A helical minibinder against a Bacillus PadR family regulator

The starting design was a 77-residue helical minibinder, modelled against a PadR family transcriptional regulator from Bacillus, possibly just one domain of that protein.

Target sequence: MNFKNEKISLHLEVVNYQYKDAKDECDRNWLRVKAKLSEENKVFETMDPCLQTSDLQYMIKWFQALPTPTYNELAFMEPNLEFEFMGEKEEEFHLVIRLSLELKPAWCKEEEYEFSISITQEDRENMIRSIEEQQRKFPKR

Starting binder sequence: GRKKIVRRIVRILSLAARDIIRGGDRSKEELEEFLKENKKIIDEIGDEMPPNQLKDFKQLYEGFEKEVKEMDEEEDN

The predicted pose of the binder on its target:
Amino acid sequence: MNFKNEKISLHLEVVNYQYKDAKDECDRNWLRVKAKLSEENKVFETMDPCLQTSDLQYMIKWFQALPTPTYNELAFMEPNLEFEFMGEKEEEFHLVIRLSLELKPAWCKEEEYEFSISITQEDRENMIRSIEEQQRKFPKR
Amino acid sequence: GRKKIVRRIVRILSLAARDIIRGGDRSKEELEEFLKENKKIIDEIGDEMPPNQLKDFKQLYEGFEKEVKEMDEEEDN
């Protein structure tokens, strides 16, 4: 999954289940997420179990629903990652992405790091396809 | 604004959940009181949370309560 504007680039990738051998339903669906954030000449990389398999489905549905999502904000049990739909202009969707806790870059002094992107319909479809691919690799179990 | 405050409270709830999962020195009674306080907070701000997030938090804390209720808390010293 890639999110970018002219100054900032974020790459999110599900690498594996966090607890590969977990039998417990609560633990077996946590996903290890790699995040790489670039802001001009600064780079921050991290890995954190901040999403569940069900969160991938929430993301797919939310992106599919743009520009009329049931709720403008998408957030998860771990607050590390948040999306907010700000509106549609000239056939582009304007989103805010918020990173906190383990996903917040080291140079950010605030509690949240946020940036805006504008995505086309094609960008949205590519995003959905990327999430679906990761969901196929790491399905709910 | 109000939404930023809600997000801060959610971070606190998430960190509290991590603390419960990792265990600790808390007794059954301490955990029961801690969970009661956190559930009260969830109820108070729930209308301002994304619906999927609220649902997941409620399920998580209900699960914690079940586990704590089943704890053997007798201090057999």

The binder sat mainly on target loops. Along helix 1, its Lys3, Arg7, Arg8, Arg11 and Arg18 formed salt bridges with an acidic surface made of the target's Glu73, Glu78, Glu102, Glu111 and Glu112. Further on, binder Pro50 and Pro51 lay against target Tyr71, and helix 3 covered the target's Tyr58 and the stretch from Ala75 to Met77.

Every structure and binding outcome here was computed, not measured. Each round altered the best design so far, called the reference, and substitutions always refer to the binder.

In round 1, p.Arg7Lys was introduced, and the predicted verdict was a severe impairment of binding. Arg7, in helix 1, had paired with the target's Glu73 and Glu112 while lying against its like-charged Arg98. Lysine keeps the charge but lacks the flat guanidinium group that can stack on another arginine and span carboxylates, which may explain the loss. The variant could not be placed reliably, so the starting design remained the reference.

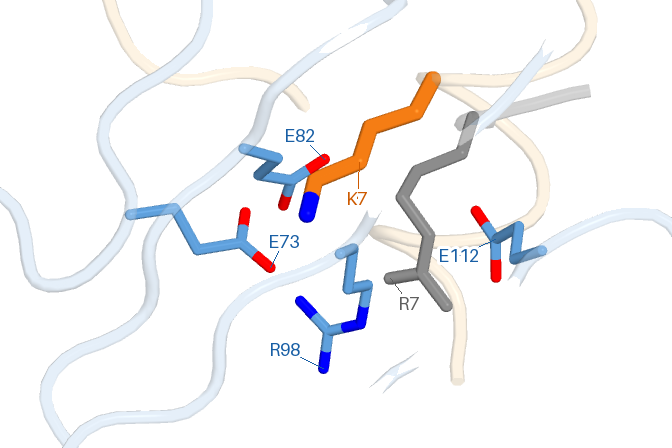
The p.Arg7Lys variant laid onto the earlier pose, with the old side chain gray, the new one orange and target Glu73, Glu82, Arg98 and Glu112 blue. In every panel, a dashed line is a polar contact in that particular model; the text counts only contacts that most of the models share.

Round 2 made p.Arg11Lys, with which modelled binding would probably be badly compromised. One turn along helix 1, Arg11 had rested on the target's Pro79 and Leu101 and reached its Glu111 and Glu112. No trustworthy complex emerged with lysine, suggesting that charge alone could not replace arginine's reach and hydrogen bonding.

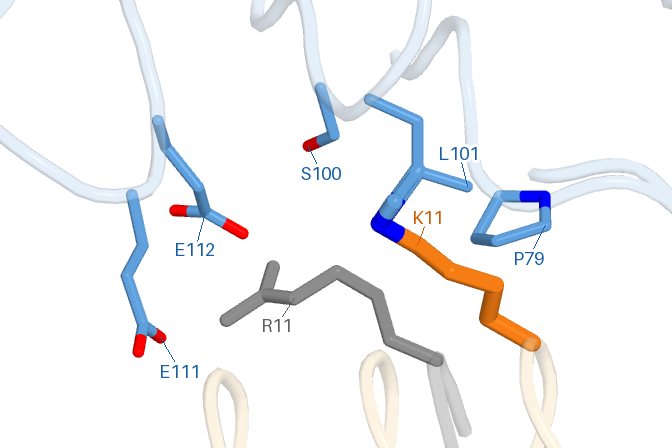
The p.Arg11Lys substitution with target Pro79, Leu101, Glu111 and Glu112.

Owing to p.Glu48Lys/p.Asp56Leu in round 3, the predicted complex weakened greatly. Glu48, in helix 2, had only grazed target Tyr71. Asp56, in helix 3, had hydrogen-bonded to target Tyr58 and touched Met77, though it sat close to the target's similarly charged Asp55. Leucine would remove that repulsion along with the hydrogen bond, but with the pose uncertain and the substitutions made together, neither could be blamed.

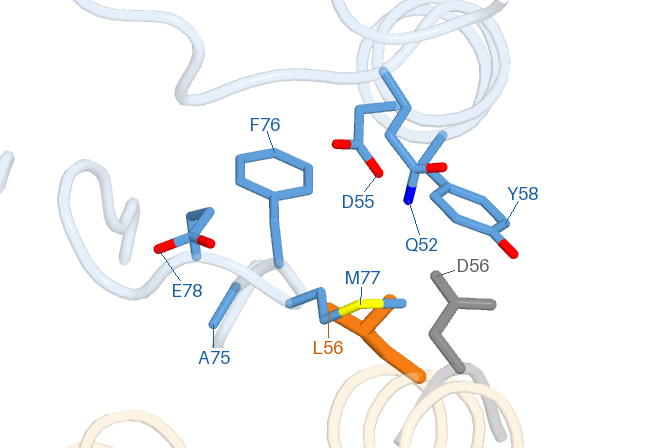
The p.Asp56Leu substitution laid onto the earlier pose, near target Asp55, Tyr58 and Met77.

Once p.Lys3Phe/p.Pro50Glu was considered in round 4, binding was expected to fall far below the reference. Lys3, early in helix 1, had formed a salt bridge with target Glu73, and Pro50, in the loop before helix 3, had lain against target Tyr71 and Glu73. The pair took a positive charge away from that glutamate and put a negative one nearby. Either could have hurt, and no dependable pose was found.

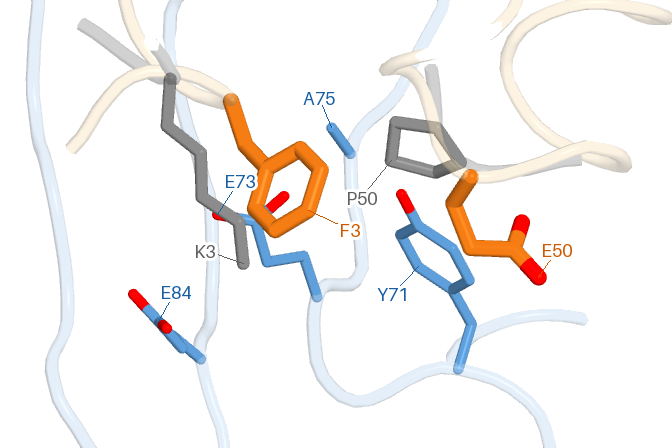
The p.Lys3Phe/p.Pro50Glu variant laid onto the earlier pose, with target Tyr71, Glu73 and Glu84.

With p.Arg18Lys in round 5, the computed verdict was a heavy loss of binding. Arg18, in helix 1, had bridged the target's Glu78 and Glu102. The shorter lysine is probably less able to engage both, although its placement was too uncertain to show this.

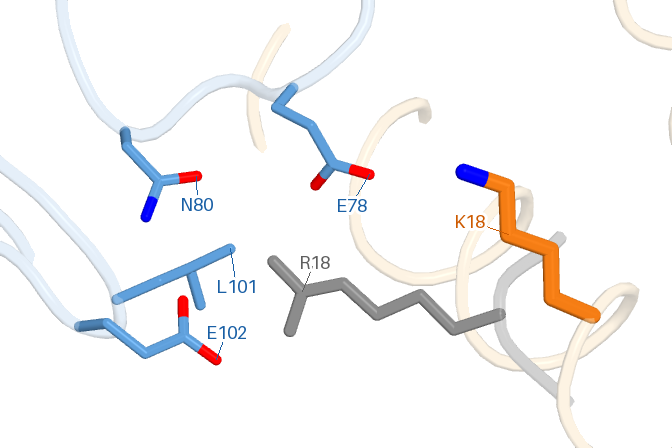
The p.Arg18Lys variant laid onto the earlier pose, with target Glu78, Asn80 and Glu102.

Round 6 tried p.Arg18Ile/p.Gln53Leu, and the prediction was that binding would be much poorer. Isoleucine could not reproduce Arg18's salt bridges. Gln53, in helix 3, had fitted against the target's Ala75 and Phe76 and hydrogen-bonded to the Phe76 backbone, which a leucine side chain cannot do. The model settled on no clear pose, and the effects could not be separated.

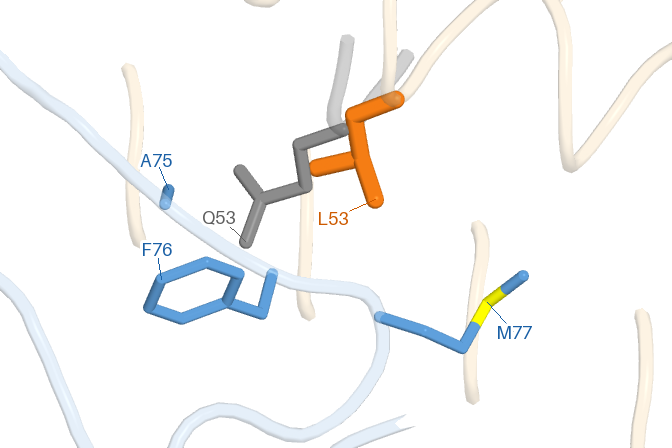
The p.Gln53Leu substitution with target Ala75, Phe76 and Met77.

With p.Pro50Trp alone in round 7, the modelled complex became far weaker. Proline had offered the target's Tyr71 and Glu73 a compact ring while restraining the binder's loop. Tryptophan is much bulkier and frees the backbone, so it may have spoiled the fit or the loop's shape. No credible arrangement was available to tell which.

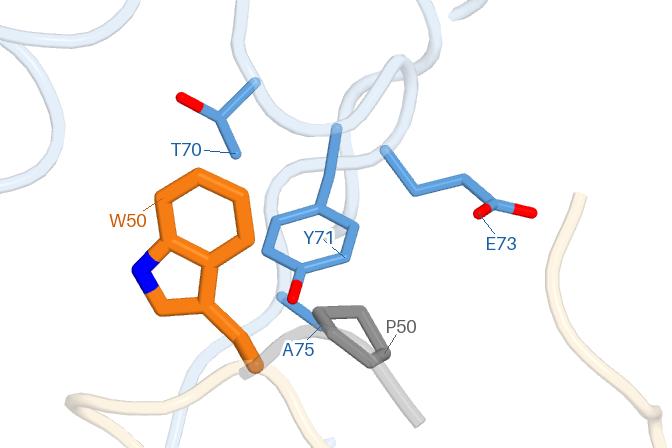
The p.Pro50Trp substitution with target Thr70, Tyr71, Glu73 and Ala75.

For the p.Arg18Val variant of round 8, expected binding dropped steeply and the pose was unresolved. A short, uncharged valine has nothing to offer the target's Glu78 and Glu102. Taken with the lysine result, this suggested that the position needed arginine's length and head group as well as its charge.

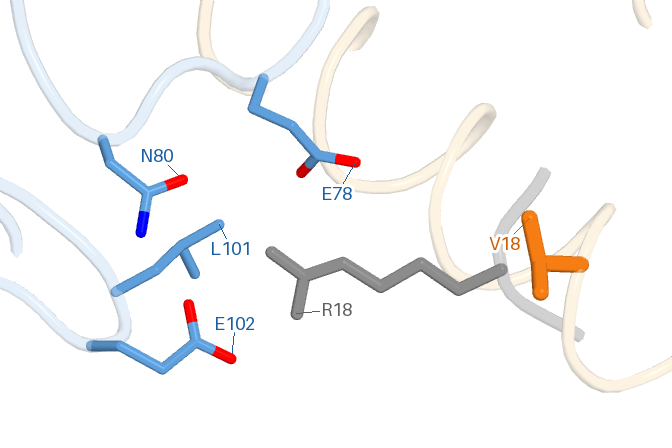
The p.Arg18Val variant laid onto the earlier pose, with target Glu78, Leu101 and Glu102.

When p.Asn52Asp was introduced in round 9, predicted binding was seriously impaired. Asn52, near the start of helix 3, had leaned on target Tyr58 and hydrogen-bonded to the backbone of target Ala75. Aspartate has nearly the same shape but loses the amide donor and brings negative charge to an acidic target. Both are plausible causes, though the variant gave no firm pose.

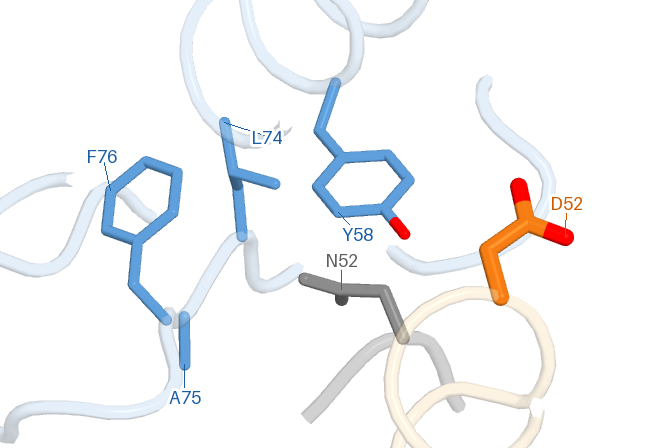
The p.Asn52Asp substitution with target Tyr58, Leu74, Ala75 and Phe76.

Round 10 made p.Gly63Ser, which the model indicated would probably improve binding. Neither residue at this helix 3 position touched the target consistently, so contacts did not explain the gain. Replacing a flexible glycine may have steadied the helix. This variant became the reference.

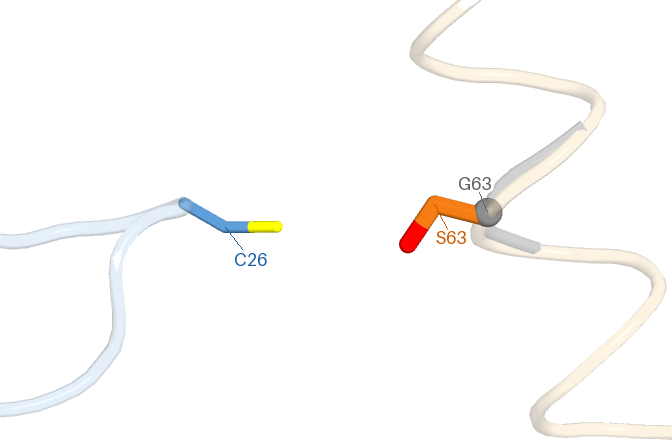
The p.Gly63Ser substitution with target Cys26.

Owing to p.Arg7Lys, made on the Ser63 reference in round 11, the computed complex weakened sharply. This time there was a pose to read. Lys7 kept the salt bridge to target Glu112 and added one to Glu82, but no longer packed against target Arg98 while staying near its charge. Elsewhere, binder Arg22 gained target Asp27, while binder Arg11, Arg18 and Pro50 lost target Glu111, Glu102 and Glu73, respectively. Arginine here seemed to help seat the wider interface, and the reference was kept.

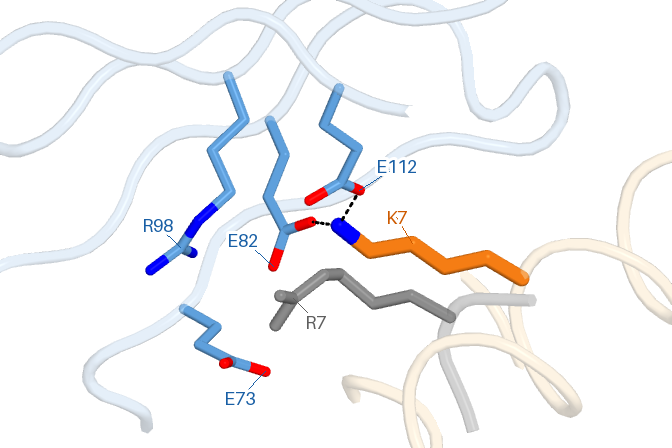
The p.Arg7Lys substitution with target Glu73, Glu82, Arg98 and Glu112.

Once p.Asp56Gln was considered in round 12, binding was expected to decrease greatly. Glutamine should have relieved the repulsion between binder Asp56 and target Asp55 while remaining able to hydrogen-bond to target Tyr58. Yet no convincing complex formed, and the old contacts offered no clear explanation.

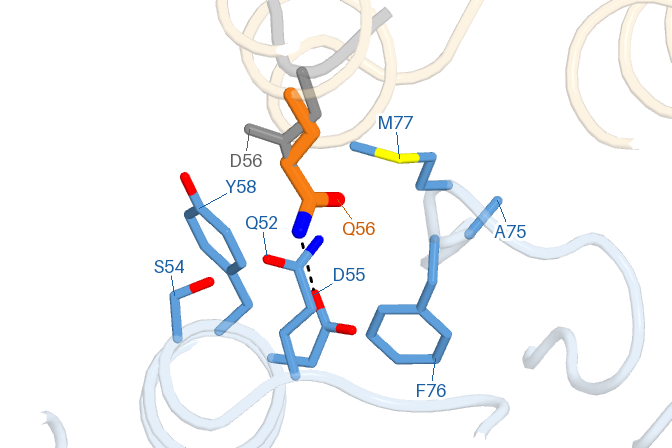
The p.Asp56Gln substitution with target Asp55, Tyr58 and Met77.

Round 13 introduced p.Arg8Lys/p.Pro50Ile, and the predicted verdict was a large impairment. Arg8, in helix 1, had paired with target Glu111, and Pro50 still lay against target Tyr71 and Glu73. Losing the proline ring may have mattered, as with tryptophan, but the pose was indeterminate and the lysine's share unknown.

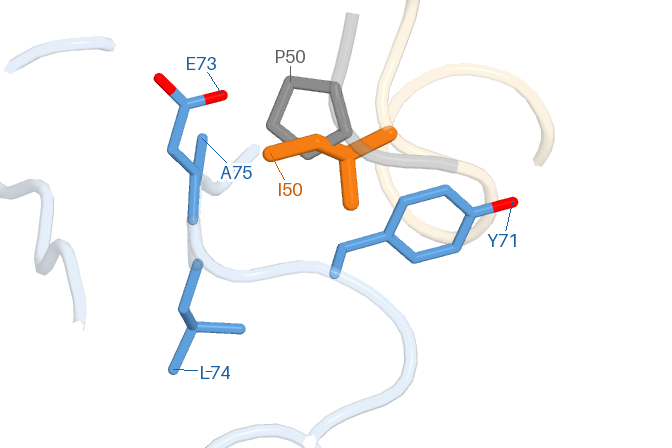
The p.Pro50Ile substitution with target Tyr71, Glu73, Leu74 and Ala75.

With p.Asp56Gln/p.Glu67Lys in round 14, modelled binding would probably be improved. Gln56 hydrogen-bonded to target Asp55, which the aspartate had faced with like charge, and to the target's Met77 backbone, while packing against its Tyr58. Further along helix 3, Glu67 had made no lasting contact, whereas Lys67 formed a salt bridge with target Asp24 and rested on target Cys26.

Helix 1 adjusted too. Its Arg11 gained a hydrogen bond to target Ser100, and its Arg18 and Ile21 settled against target Glu78 and Trp30, respectively. In exchange, binder Arg8 lost target Glu111, and binder Arg7 and Arg11 lost their packing on target Glu112 and Leu101. Since p.Asp56Gln alone had fared badly on the same reference, Lys67 apparently made the difference, perhaps by anchoring helix 3. It was never tried alone, so whether Gln56 helped remained open. Both substitutions were carried forward.

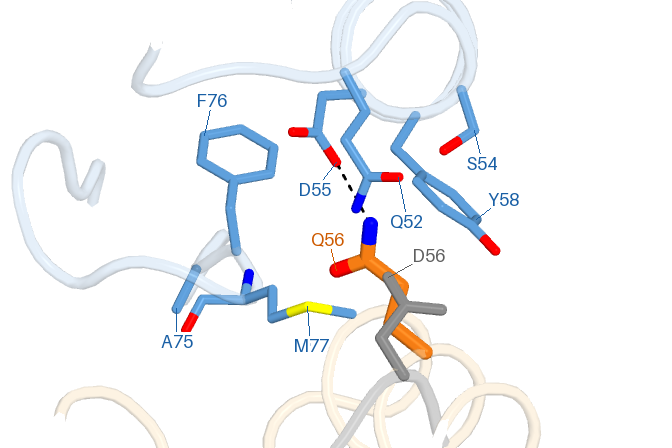
The p.Asp56Gln substitution with target Ser54, Asp55, Tyr58 and Met77.

Owing to p.Arg11Leu in round 15, the predicted complex weakened. Leucine packed against target Pro79 but gave up the arginine's hydrogen bond to target Ser100 and salt bridge to Glu112. Hydrophobic contact apparently could not make up for those polar links, and Arg11 stayed.

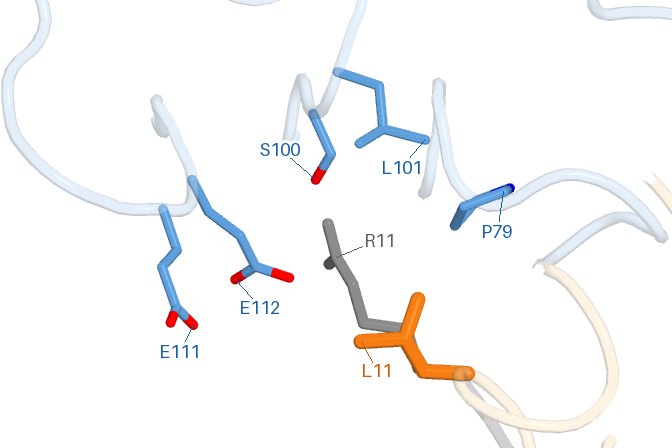
The p.Arg11Leu substitution with target Pro79, Ser100 and Glu112.

For p.Arg22Lys in round 16, binding was expected to sink well below the reference, by a large margin. By now Arg22, late in helix 1, paired with the target's Asp48 and Glu78, lay on its Pro49 and hydrogen-bonded to that proline's backbone. Lysine's single amino group probably could not serve all these partners. The variant had no secure pose and was dropped.

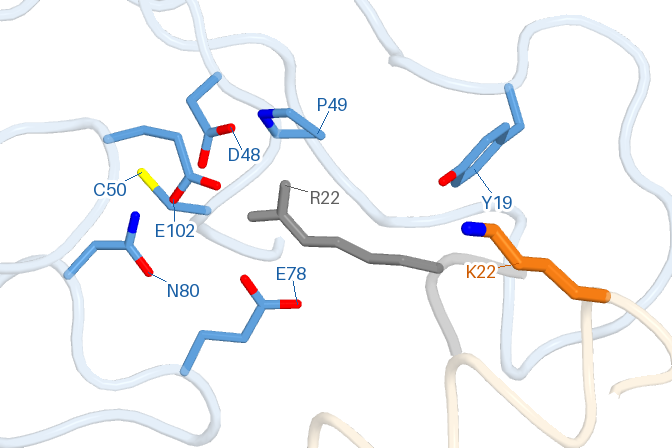
The p.Arg22Lys variant laid onto the earlier pose, with target Asp48, Pro49 and Glu78.

When p.Gly23Thr was introduced in round 17, the computed verdict was an improvement. Neither residue at this position near the end of helix 1 made a persistent target contact. However, binder Ala17 now packed against target Met77, binder Arg26 paired with target Asp24, and binder Gln56 hydrogen-bonded to target Ser54. Threonine may have acted indirectly by restricting the local backbone, and it was retained.

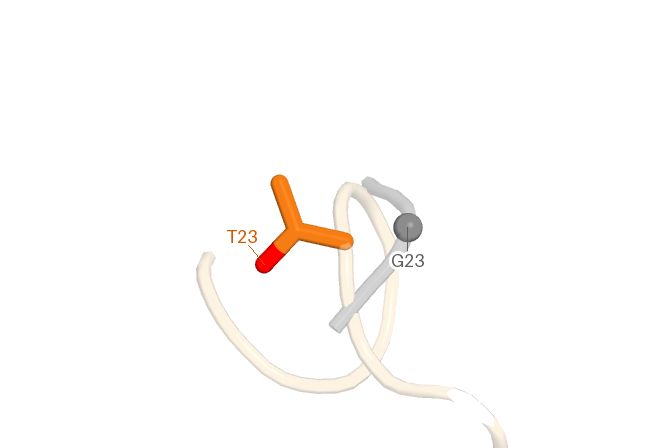
The p.Gly23Thr substitution, with no target residue close enough to be drawn.

That variant was the best overall, carrying p.Gly23Thr/p.Asp56Gln/p.Gly63Ser/p.Glu67Lys. It was predicted to bind far better than the starting design, with a confidently modelled interface.

Final binder sequence: GRKKIVRRIVRILSLAARDIIRTGDRSKEELEEFLKENKKIIDEIGDEMPPNQLKQFKQLYESFEKKVKEMDEEEDN

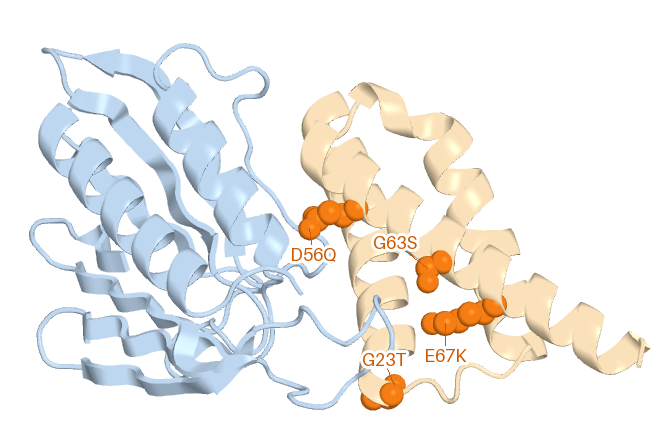
The whole final complex, with the target pale blue, the binder pale orange and the side chains that differ from the start as orange spheres.

Against this target, the predictions favored arginine at binder positions 7, 11, 18 and 22, facing the target's Glu82, Glu112, Glu78, Glu102 and Asp48. They also favored compact Pro50 against target Tyr71 and a neutral amide, Asn52, at the target's Ala75 backbone. The binder's Gln53 bonded to the neighboring target backbone, and its Ala17, Phe57 and Leu60 gathered around target Met77, though none was tested individually. Binder Gln56 beside target Asp55 was favored only together with Lys67 reaching target Asp24. Outside the contact surface, serine at binder position 63 and threonine at 23 were preferred to glycine. The changes they argued against were lysine for any of those four arginines, aliphatic residues at 11 or 18, bulk at 50, negative charge at 52, and glutamine at 56 without its accompanying lysine.